Side-chain swaps in a nanobody against a Rhodomicrobium methyltransferase

The target is methyltransferase type 11 from Rhodomicrobium.

Target sequence: MYDDVTHLRDFYASPLGQHARRIIAHRVRARWDNVSGLDVVGLGYAAPYLRIFSGEARTTAALMPYRQGAVQWPSEGPFRAALVSDTELPMRDKSVDCVLVVHGLEHVDARHNYLREIWRVLMPHGRLILVAPNRRGAWARFESTPFGHGRPYSLRQMEDLLRDALFEPVGVTPCLFAPPFRARYLPFAATAWERAGAGLWPAFAGVLIVEAVKLAYAEIRVSVKKPAFASMPALNGGLSPARRHPDDGGKPRSPAFRDPLGD

Starting nanobody, numbered sequentially along the chain: QVKLEESGGGLVQAGGSLRLSCAASGSVSSILAMGWFRQAPGKEREFVADIKWSDNKPYYADSVKGRFTIYRDNYKNTVYLQMNSLKPEDTAVYYCNALNRRTGRSYWGQGTQVTVSS

This is the structural model for those sequences.
């Protein structure tokens, strides 16, 4: 289940939490090095990581789970945070360019539906980054940090979940190799820990950062609402999509499953 | 590292046809998908169509389904958008987009103007 939002806030105020934030934010920024004109949304407790995009992105918003609770974000300026359910986001289809999930996936029971709802709100070619505790890492074993809470994942599990939800994984960054209890060393040795871990024990990273993209060609598994009797006499042939080569001037069949929530 | 060169835009009467093309060069082995987005004046950029590089499966926005066809030349790393039954609402700058498999980045062309007169 989700951590309380005050525990998450207090963690990120601590030296250990600031170390984790710096390492993870650096890797997220390397993946998303230009978000000018883009809409960026954070899910779970992603607010500490969205600051790197404020002022650059067209919009930033922190969407926090009801069961976690919400804090005001940003602390100054217009309020851009909201409480949301895991499976019903308040954005319309194909409206968001980038989604960052931190302290989210590991706390969700209906993981497929969670990812499918993210898929719905993303633009075609939209980008998703998932940050989750690594099953093989030390941070997943230490309940003193929020990364020790929830279900940890292997890389294969995350990739399988993403593909099942019609995402294509495009990158993996294991990071956070320093032990989760040696905060006093971290400011002086952070790069050394990350380099040593990446070279000597990459499988034991504290977290996995997995990026995936929404591919527009993915088949949409939306149940077709069948109209009552108005559609039955003529429609089975009319509901089949037709693929057409470029020199064909005819009309294709409409997809039969677009509903008022979709475009 | 991927460079996109667009062509085929222009002025056409309503009901007419145009074919856009986009040639990719550079690190083309890393292309995951290529396609087209468009932006009308004062509006947000919107998705039009794309094609997956590995299996040539196309996908279309609902607003263009049945009128537009996307296809690819496997040998030239070139994507074509055949636009039939054009409407004044299709007037926009059309941007080629290539999605990189390894980095997840989008690469964009410079855009080509399509104007549909009534």
């Amino acid at each position: 289940m989700y951590d309380d939002v005050t525990h998450l806030r207090d963690f990120y105020a601590s030296p250990l939490g600031q170390h984790a934030r710096r390492i993870i934010a650096h890797r997220v920024r390397a993946r998303w090095d230009n978000v000018s004109g883009l809409d960026v949304v954070g899910l779970g407790y992603a607010a500490p990581y969205l600051r790197i995009f404020s002022g650059e992105a067209r919009t930033t918003a922190a969407l926090m789970p009801y069961r976690q609770g919400a804090v005001q974000w940003p602390s100054e300026g217009p309020f851009r945070a909201a409480l949301v359910s895991d499976t019903e986001l308040p954005m319309r289809d194909k409206s968001v360019d980038c989604v960052l999930v931190v302290h989210g996936l590991e706390h969700v029971d209906a993981r497929h539906n969670y990812l499918r709802e993210i898929w719905r709100v993303l633009m075609p070619h939209g980008r998703l980054i998932l940050v989750a505790p690594n099953r093989r890492g030390a941070w997943a074993r230490f309940e003193s940090t929020p990364f020790g809470h929830g279900r940890p994942y292997s890389l294969r599990q995350m990739e399988d979940l993403l593909r099942d939800a019609l995402f294509e994984p495009v990158g993996v960054t294991p990071c956070l190799f320093a032990p989760p209890f040696r905060a006093r060393y971290l400011p002086f040795a952070a790069t050394a820990w990350e380099r040593a871990g990446a070279g000597l024990w990459p499988a034991f990273a504290g977290v996995l950062i997995v990026e995936a993209v929404k591919l527009a060609y993915a088949e949409i598994r939306v149940s077709v609402k069948k109209p009552a009797f108005a559609s039955m006499p003529a429609l089975n042939g009319g509901l089949s999509p037709a693929r057409r080569h470029p020199d064909d001037g005819g009309k294709p069949r409409s997809p039969a499953f677009r509903d008022p929530l979709g475009d | 590292q991927v460079k996109l060169e667009e062509s085929g835009g222009g002025l056409v009467q309503a009901g007419g046809s145009l074919r856009l093309s986009c040639a990719a060069s550079g690190s083309v082995s890393s292309i995951l998908a290529m396609g087209w987005f468009r932006q009308a004046p004062g509006k947000e950029r919107e998705f039009v169509a794309d094609i997956k590089w590995s299996d040539n499966k196309p996908y279309y926005a609902d607003s263009v389904k049945g009128r537009f066809t996307i296809y690819r030349d496997n040998y030239k790393n070139t994507v074509y958008l055949q636009m039939n039954s054009l409407k004044p609402e299709d007037t926009a700058v059309y941007y080629c987009n290539a999605l990189n498999r390894r980095t997840g980045r989008s690469y964009w062309g410079q855009g080509t103007q399509v104007t549909v007169s009534s």

All structures and binding outcomes here are computed predictions, not measurements.

With P58Q/Y59N/G104W/R105Q, predicted affinity is much lower, and the variant cannot be placed reliably on the target. In the parent, which is the starting nanobody, Tyr59 of CDR2 rests against target Ala216, Tyr217 and Ile220. Arg105 of CDR3 forms a salt bridge with target Asp33, while the binder's Pro58 and Gly104 contribute little contact. The swaps remove a ring and a charge and add bulk at a glycine, but their effects cannot be separated here.

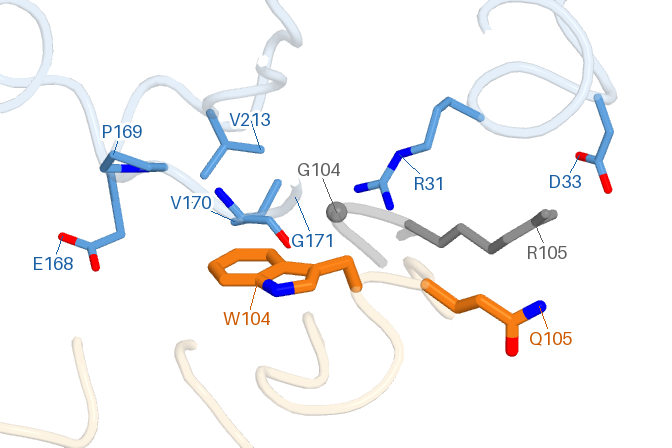
G104W and R105Q overlaid on the parent's pose near target Arg31, Asp33 and Val170, with old side chains gray, new ones orange and target residues blue. The close-ups each come from a single predicted structure, whose polar contacts are dashed; the text goes by what most predictions agree on, which may be fewer bonds.

Y59P alone makes the modelled interaction much weaker, leaving no dependable binding mode. Proline cannot match the tyrosine's reach across target Ala216, Tyr217 and Ile220. It also lacks a backbone NH and may distort the strand leaving CDR2.

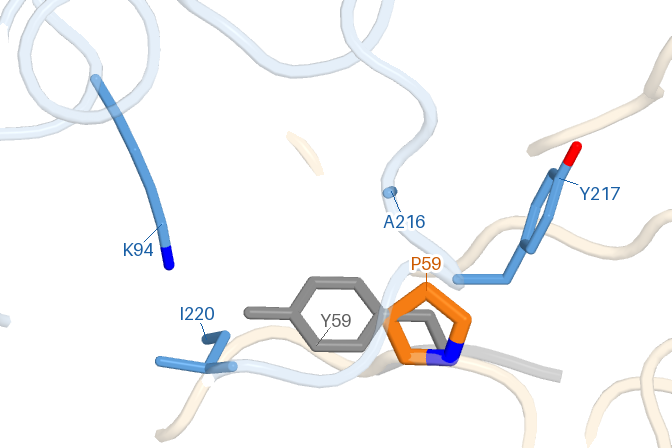
Y59P overlaid on the parent's pose, with target Ala216, Tyr217 and Ile220.

G104W by itself is predicted to destabilize the complex severely, and the model finds no convincing placement. The parent's Gly104 only grazes target Arg31, Arg127, Val170 and Val213, but sparse contact need not mean spare room. CDR3 probably runs too close to the target for an indole ring. This swap could account for the earlier four-swap result without help from the others.

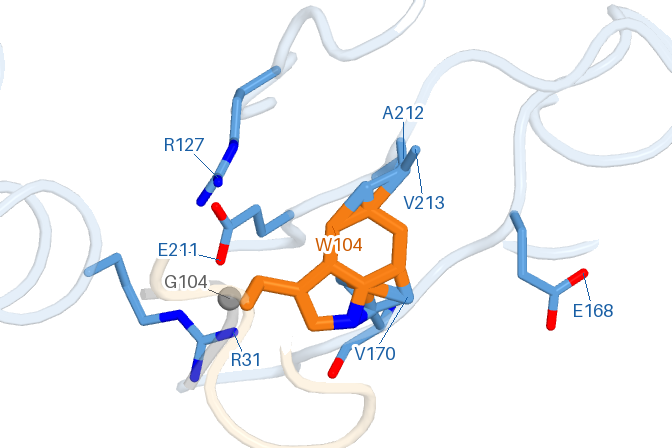
G104W among target Arg31, Arg127, Val170, Glu211 and Val213.

For L32V/Y59W/R101K/R102D, predicted affinity is again far lower, with no trustworthy pose. Valine shortens the CDR1 side chain that lies against target Glu168 and Leu215, and tryptophan enlarges the ring at binder position 59. The two CDR3 arginines make only glancing contact, both with target Val170, though R102D reverses a charge. No single swap can be blamed.

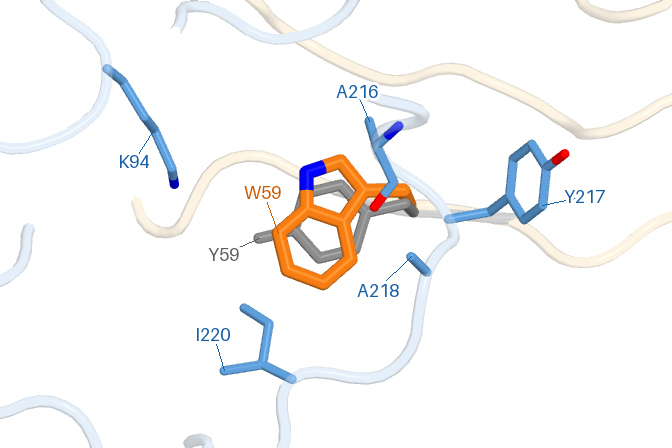
Y59W overlaid on the parent's pose, with target Ala216, Tyr217 and Ile220.

Y59I/T103S leaves predicted affinity about the same, so the parent stays. Binder Ile59 meets the same target residues as the tyrosine, suggesting that a nonpolar side chain can serve without being aromatic. Ser103 keeps the threonine's backbone hydrogen bonds to target Arg31 and Arg127. As the nanobody repositions, its framework Phe37 leaves target His125, and its Glu44 trades a salt bridge with target Arg58 for one with Arg92.

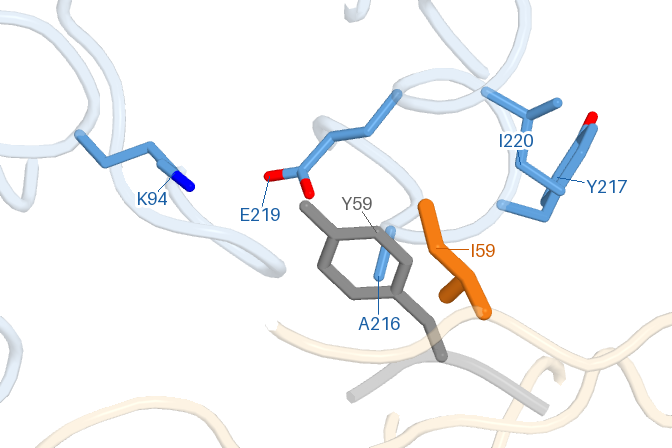
Y59I beside target Ala216, Tyr217 and Ile220.

The modelled interaction gets much weaker with K52Y, and the binding geometry becomes uncertain. The parent's Lys52, in CDR2, lies along target Tyr217 and hydrogen-bonds to it. A rigid, neutral ring may fit poorly in space that a slender, flexible lysine can thread through.

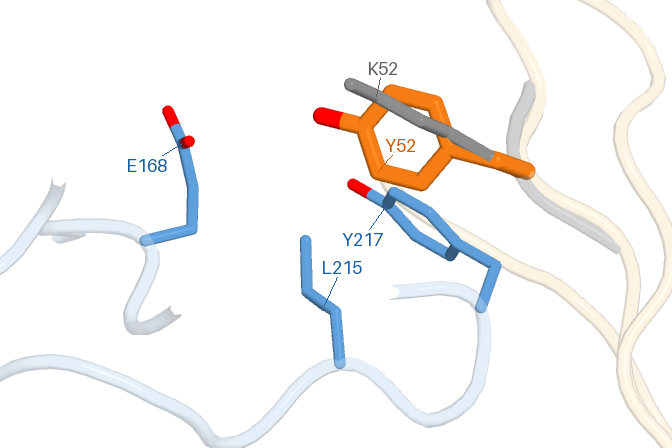
K52Y overlaid on the parent's pose, with target Glu168, Leu215 and Tyr217.

S106D lowers predicted affinity and leaves the pose unresolved. Ser106 in CDR3 only brushes target His125, so the contacts do not explain the loss. A charge at the edge of the interface may be costly to desolvate, or may disturb the loop.

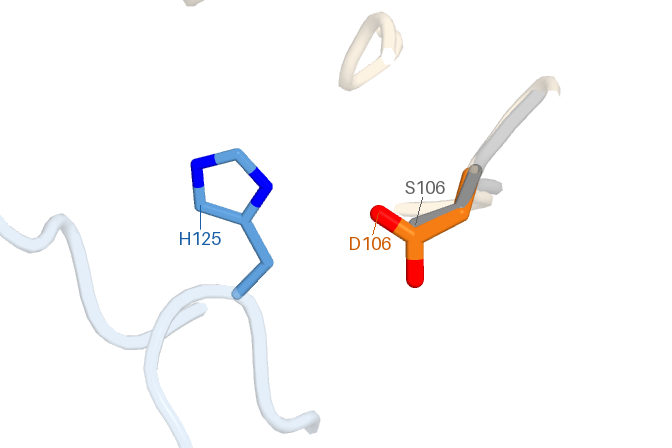
S106D overlaid on the parent's pose, next to target His125.

P58L/L99V is predicted to stabilize the complex and becomes the parent. In CDR3, Val99 keeps the leucine's contacts with target His125 and Val213 using a shorter side chain. Binder position 58 has no persistent target contact before or after. The nanobody settles differently, bringing its Phe37 against target Pro124. Valine may allow a closer fit, or removing the proline may relax CDR2, but the pair does not show which matters.

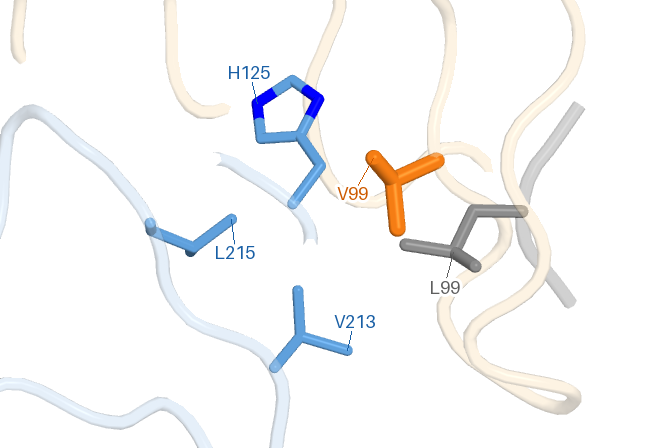
L99V with target His125, Val213 and Leu215.

Predicted affinity is lower for N97Y/G104A. The parent's Asn97, in CDR3, hydrogen-bonds to target His125, whereas tyrosine only leans against it. Gly104, which in this parent makes a backbone hydrogen bond to target Arg127, gives way to an alanine touching Val170. The binder's Asp50 also loses its hydrogen bond to His125, and its Phe37, Phe47 and Tyr59 rearrange their contacts. The new nonpolar contacts apparently do not repay the lost polar ones.

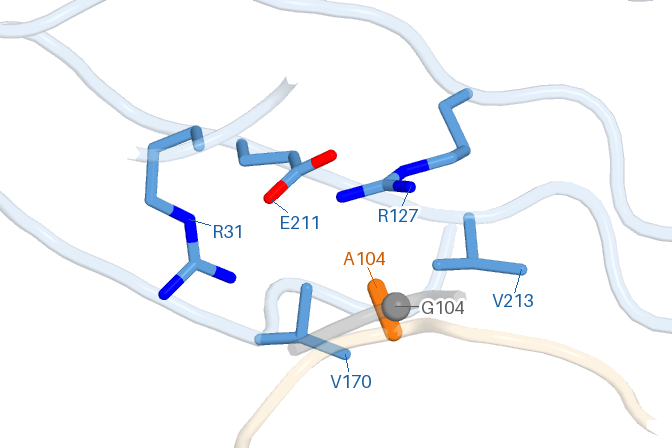
G104A near target Arg127, Val170 and Val213.

N97H/T103N makes the modelled interaction far weaker, with no credible placement. Both swaps alter hydrogen-bonding residues, since binder Asn97 engages target His125 and the Thr103 backbone contact is with target Arg127. Histidine may be too large for the first site, or asparagine may change the loop's shape at the second. Staying polar is evidently not enough for this pair.

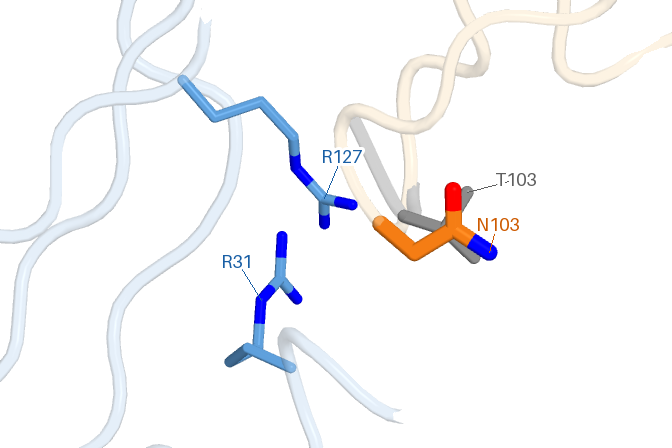
T103N overlaid on the parent's pose, with target Arg31 and Arg127.

L58I/V99L is predicted to destabilize the complex. Binder Ile58 stays clear of the target, and the restored Leu99 still meets target His125 and Val213. However, the nanobody moves and its Gly104 loses the backbone hydrogen bond to target Arg127. This fits the idea that the longer leucine holds CDR3 away, although position 58 has changed too.

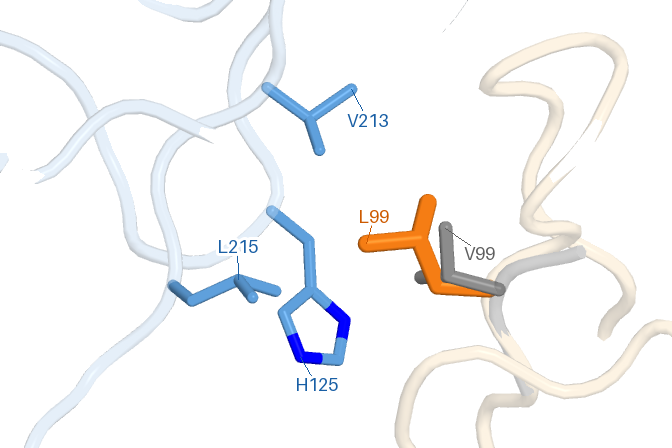
V99L with target His125, Val213 and Leu215, the old binder overlaid on the new pose.

The modelled interaction gets stronger with L32I/A33V/R102Y/R105K, and all four swaps pass into the new parent. In CDR1, Ala33 only skims target Leu215, while Val33 reaches target His125. Binder Ile32 keeps contact with target Glu168 but loses Leu215. In CDR3, Tyr102 preserves the parent's backbone hydrogen bond to target Arg31, and Lys105 preserves the salt bridge to target Asp33. The added His125 contact is a plausible source of the gain, as is removing a positive charge near Arg31, but neither is isolated.

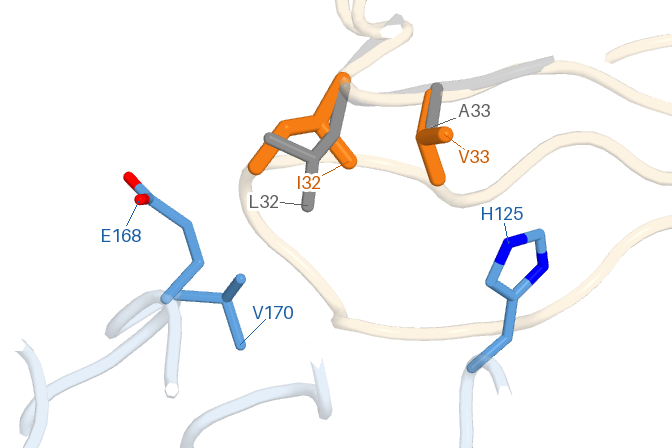
L32I and A33V with target His125, Glu168 and Val170, the old binder overlaid on the new pose.

I32L, a return to the starting residue, gives higher predicted affinity and is carried forward. With a change in pose, binder Leu32 touches target Val213 and Leu215 as well as Glu168. Leucine branches farther from the backbone than isoleucine, which seems to suit this nonpolar patch. The preceding gain therefore probably came despite L32I.

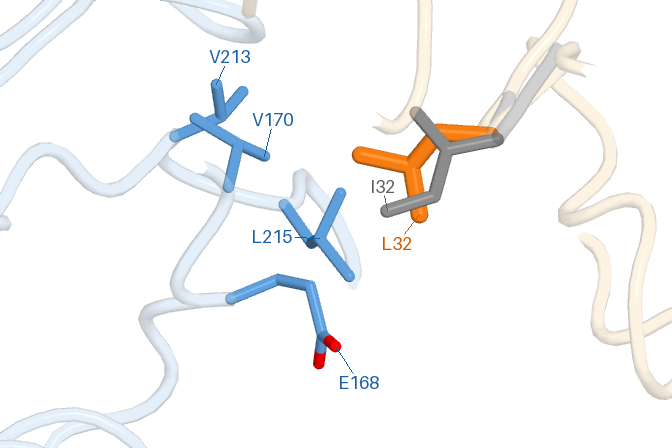
I32L with target Glu168, Val213 and Leu215.

V33L/Y59F/Y102F/T103P lowers predicted affinity sharply. Binder Leu33 meets target Leu215 instead of His125, while Phe59 retains target Ala216 and Tyr217. In CDR3, Phe102 loses the backbone hydrogen bond to target Arg31. Pro103 keeps its own bond to Arg31 but loses the one to Arg127, perhaps because proline restricts the backbone. The binder's Leu32 and Lys52 come away from Leu215, and its Asp50 no longer nestles against His125. A new salt bridge from Lys52 to target Glu168 does not offset these changes.

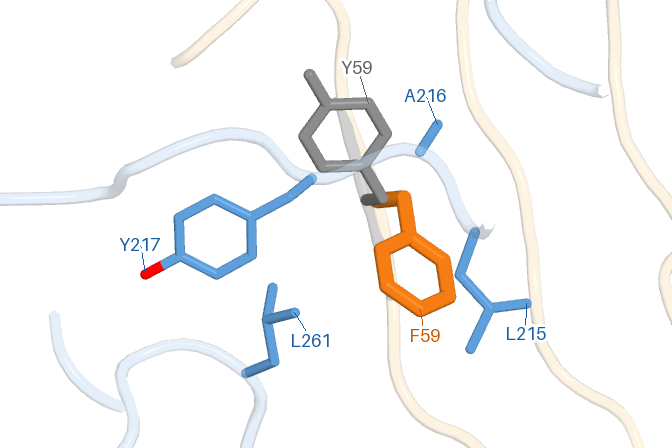
Y59F with target Leu215, Ala216 and Tyr217, the old binder overlaid on the new pose.

With G104S, the modelled interaction gets weaker. In place of the glycine's backbone hydrogen bond to target Arg127, serine lies against that residue and hydrogen-bonds to both it and Glu211. Binder Lys52 also pairs with target Glu168. Yet the nanobody is displaced, so its Leu32 loses target Leu215 and its Thr103 loses the backbone bond to target Arg31. Together with the tryptophan and alanine variants, this suggests that even a small side chain here disturbs the fit.

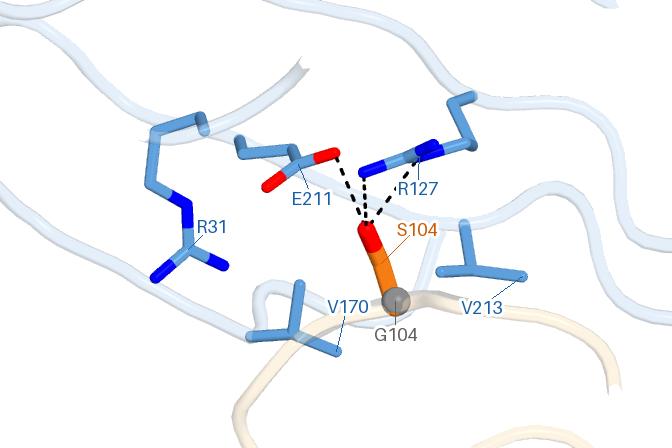
G104S with target Arg31, Arg127 and Glu211, the old binder overlaid on the new pose.

Predicted affinity is essentially unchanged by D50F/Y102A, and the parent is kept. In CDR2, Phe50 gives up the aspartate's hydrogen bond to target His125 but lies against both His125 and Tyr217. Binder Ala102 keeps the backbone bond to target Arg31, so that bond needs no ring. The binder's Val33, Phe37 and Phe47 gain contacts around target Ala216 and Tyr217, while contacts with Pro124, His125 and Leu215 are lost. The exchanges appear to cancel.

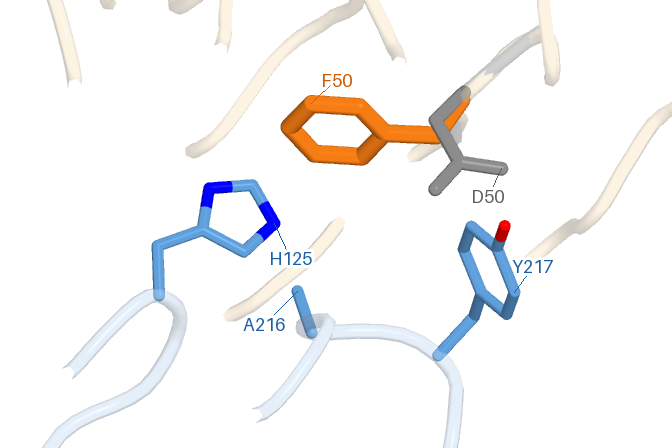
D50F with target His125, Ala216 and Tyr217, the old binder overlaid on the new pose.

The best design overall is the parent produced by I32L, which differs from the start by A33V/P58L/L99V/R102Y/R105K. Its predicted affinity is much higher than the starting nanobody's, and its interface is modelled with confidence.

Final sequence: QVKLEESGGGLVQAGGSLRLSCAASGSVSSILVMGWFRQAPGKEREFVADIKWSDNKLYYADSVKGRFTIYRDNYKNTVYLQMNSLKPEDTAVYYCNAVNRYTGKSYWGQGTQVTVSS

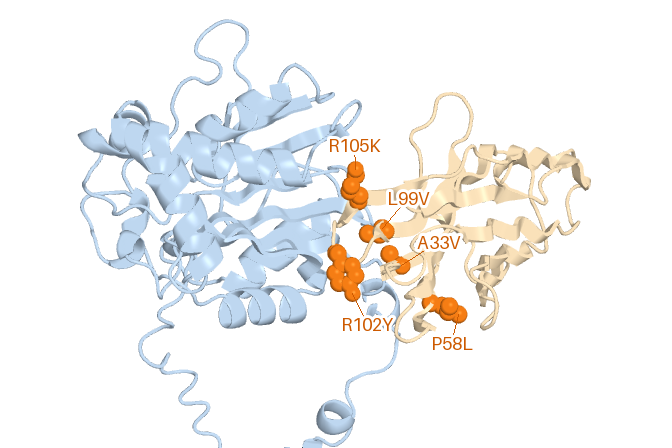
The final complex, with the target pale blue, the binder pale orange and side chains that differ from the start as orange spheres.

The predictions favor a binder that surrounds target His125 and covers the nearby nonpolar surface. Binder Val33, Phe37 and Val99 enclose the histidine, while Asp50 and Asn97 hydrogen-bond to it. Both variants replacing Asn97 fare worse, though each has a second swap, and phenylalanine at binder position 50 is tolerated alongside Y102A. Leucine is preferred over isoleucine at binder position 32, where it reaches target Val213 and Leu215. Binder Phe47 covers target Pro124 and Ala216, and position 59 suits tyrosine, or probably isoleucine, against target Ala216 and Tyr217.

In CDR3, the predictions favor preserving the backbone path of residues 102 to 104 along target Arg31 and Arg127, with threonine or serine at 103 and glycine at 104. The favored design also keeps a positive residue at binder position 105 for target Asp33, and binder Glu44 for target Arg58. Swaps to avoid are proline at binder position 59, tyrosine in place of Lys52, aspartate at 106 and added bulk at 104. An extra hydrogen bond or salt bridge offers no predicted benefit in these variants when it comes with the loss of the existing fit.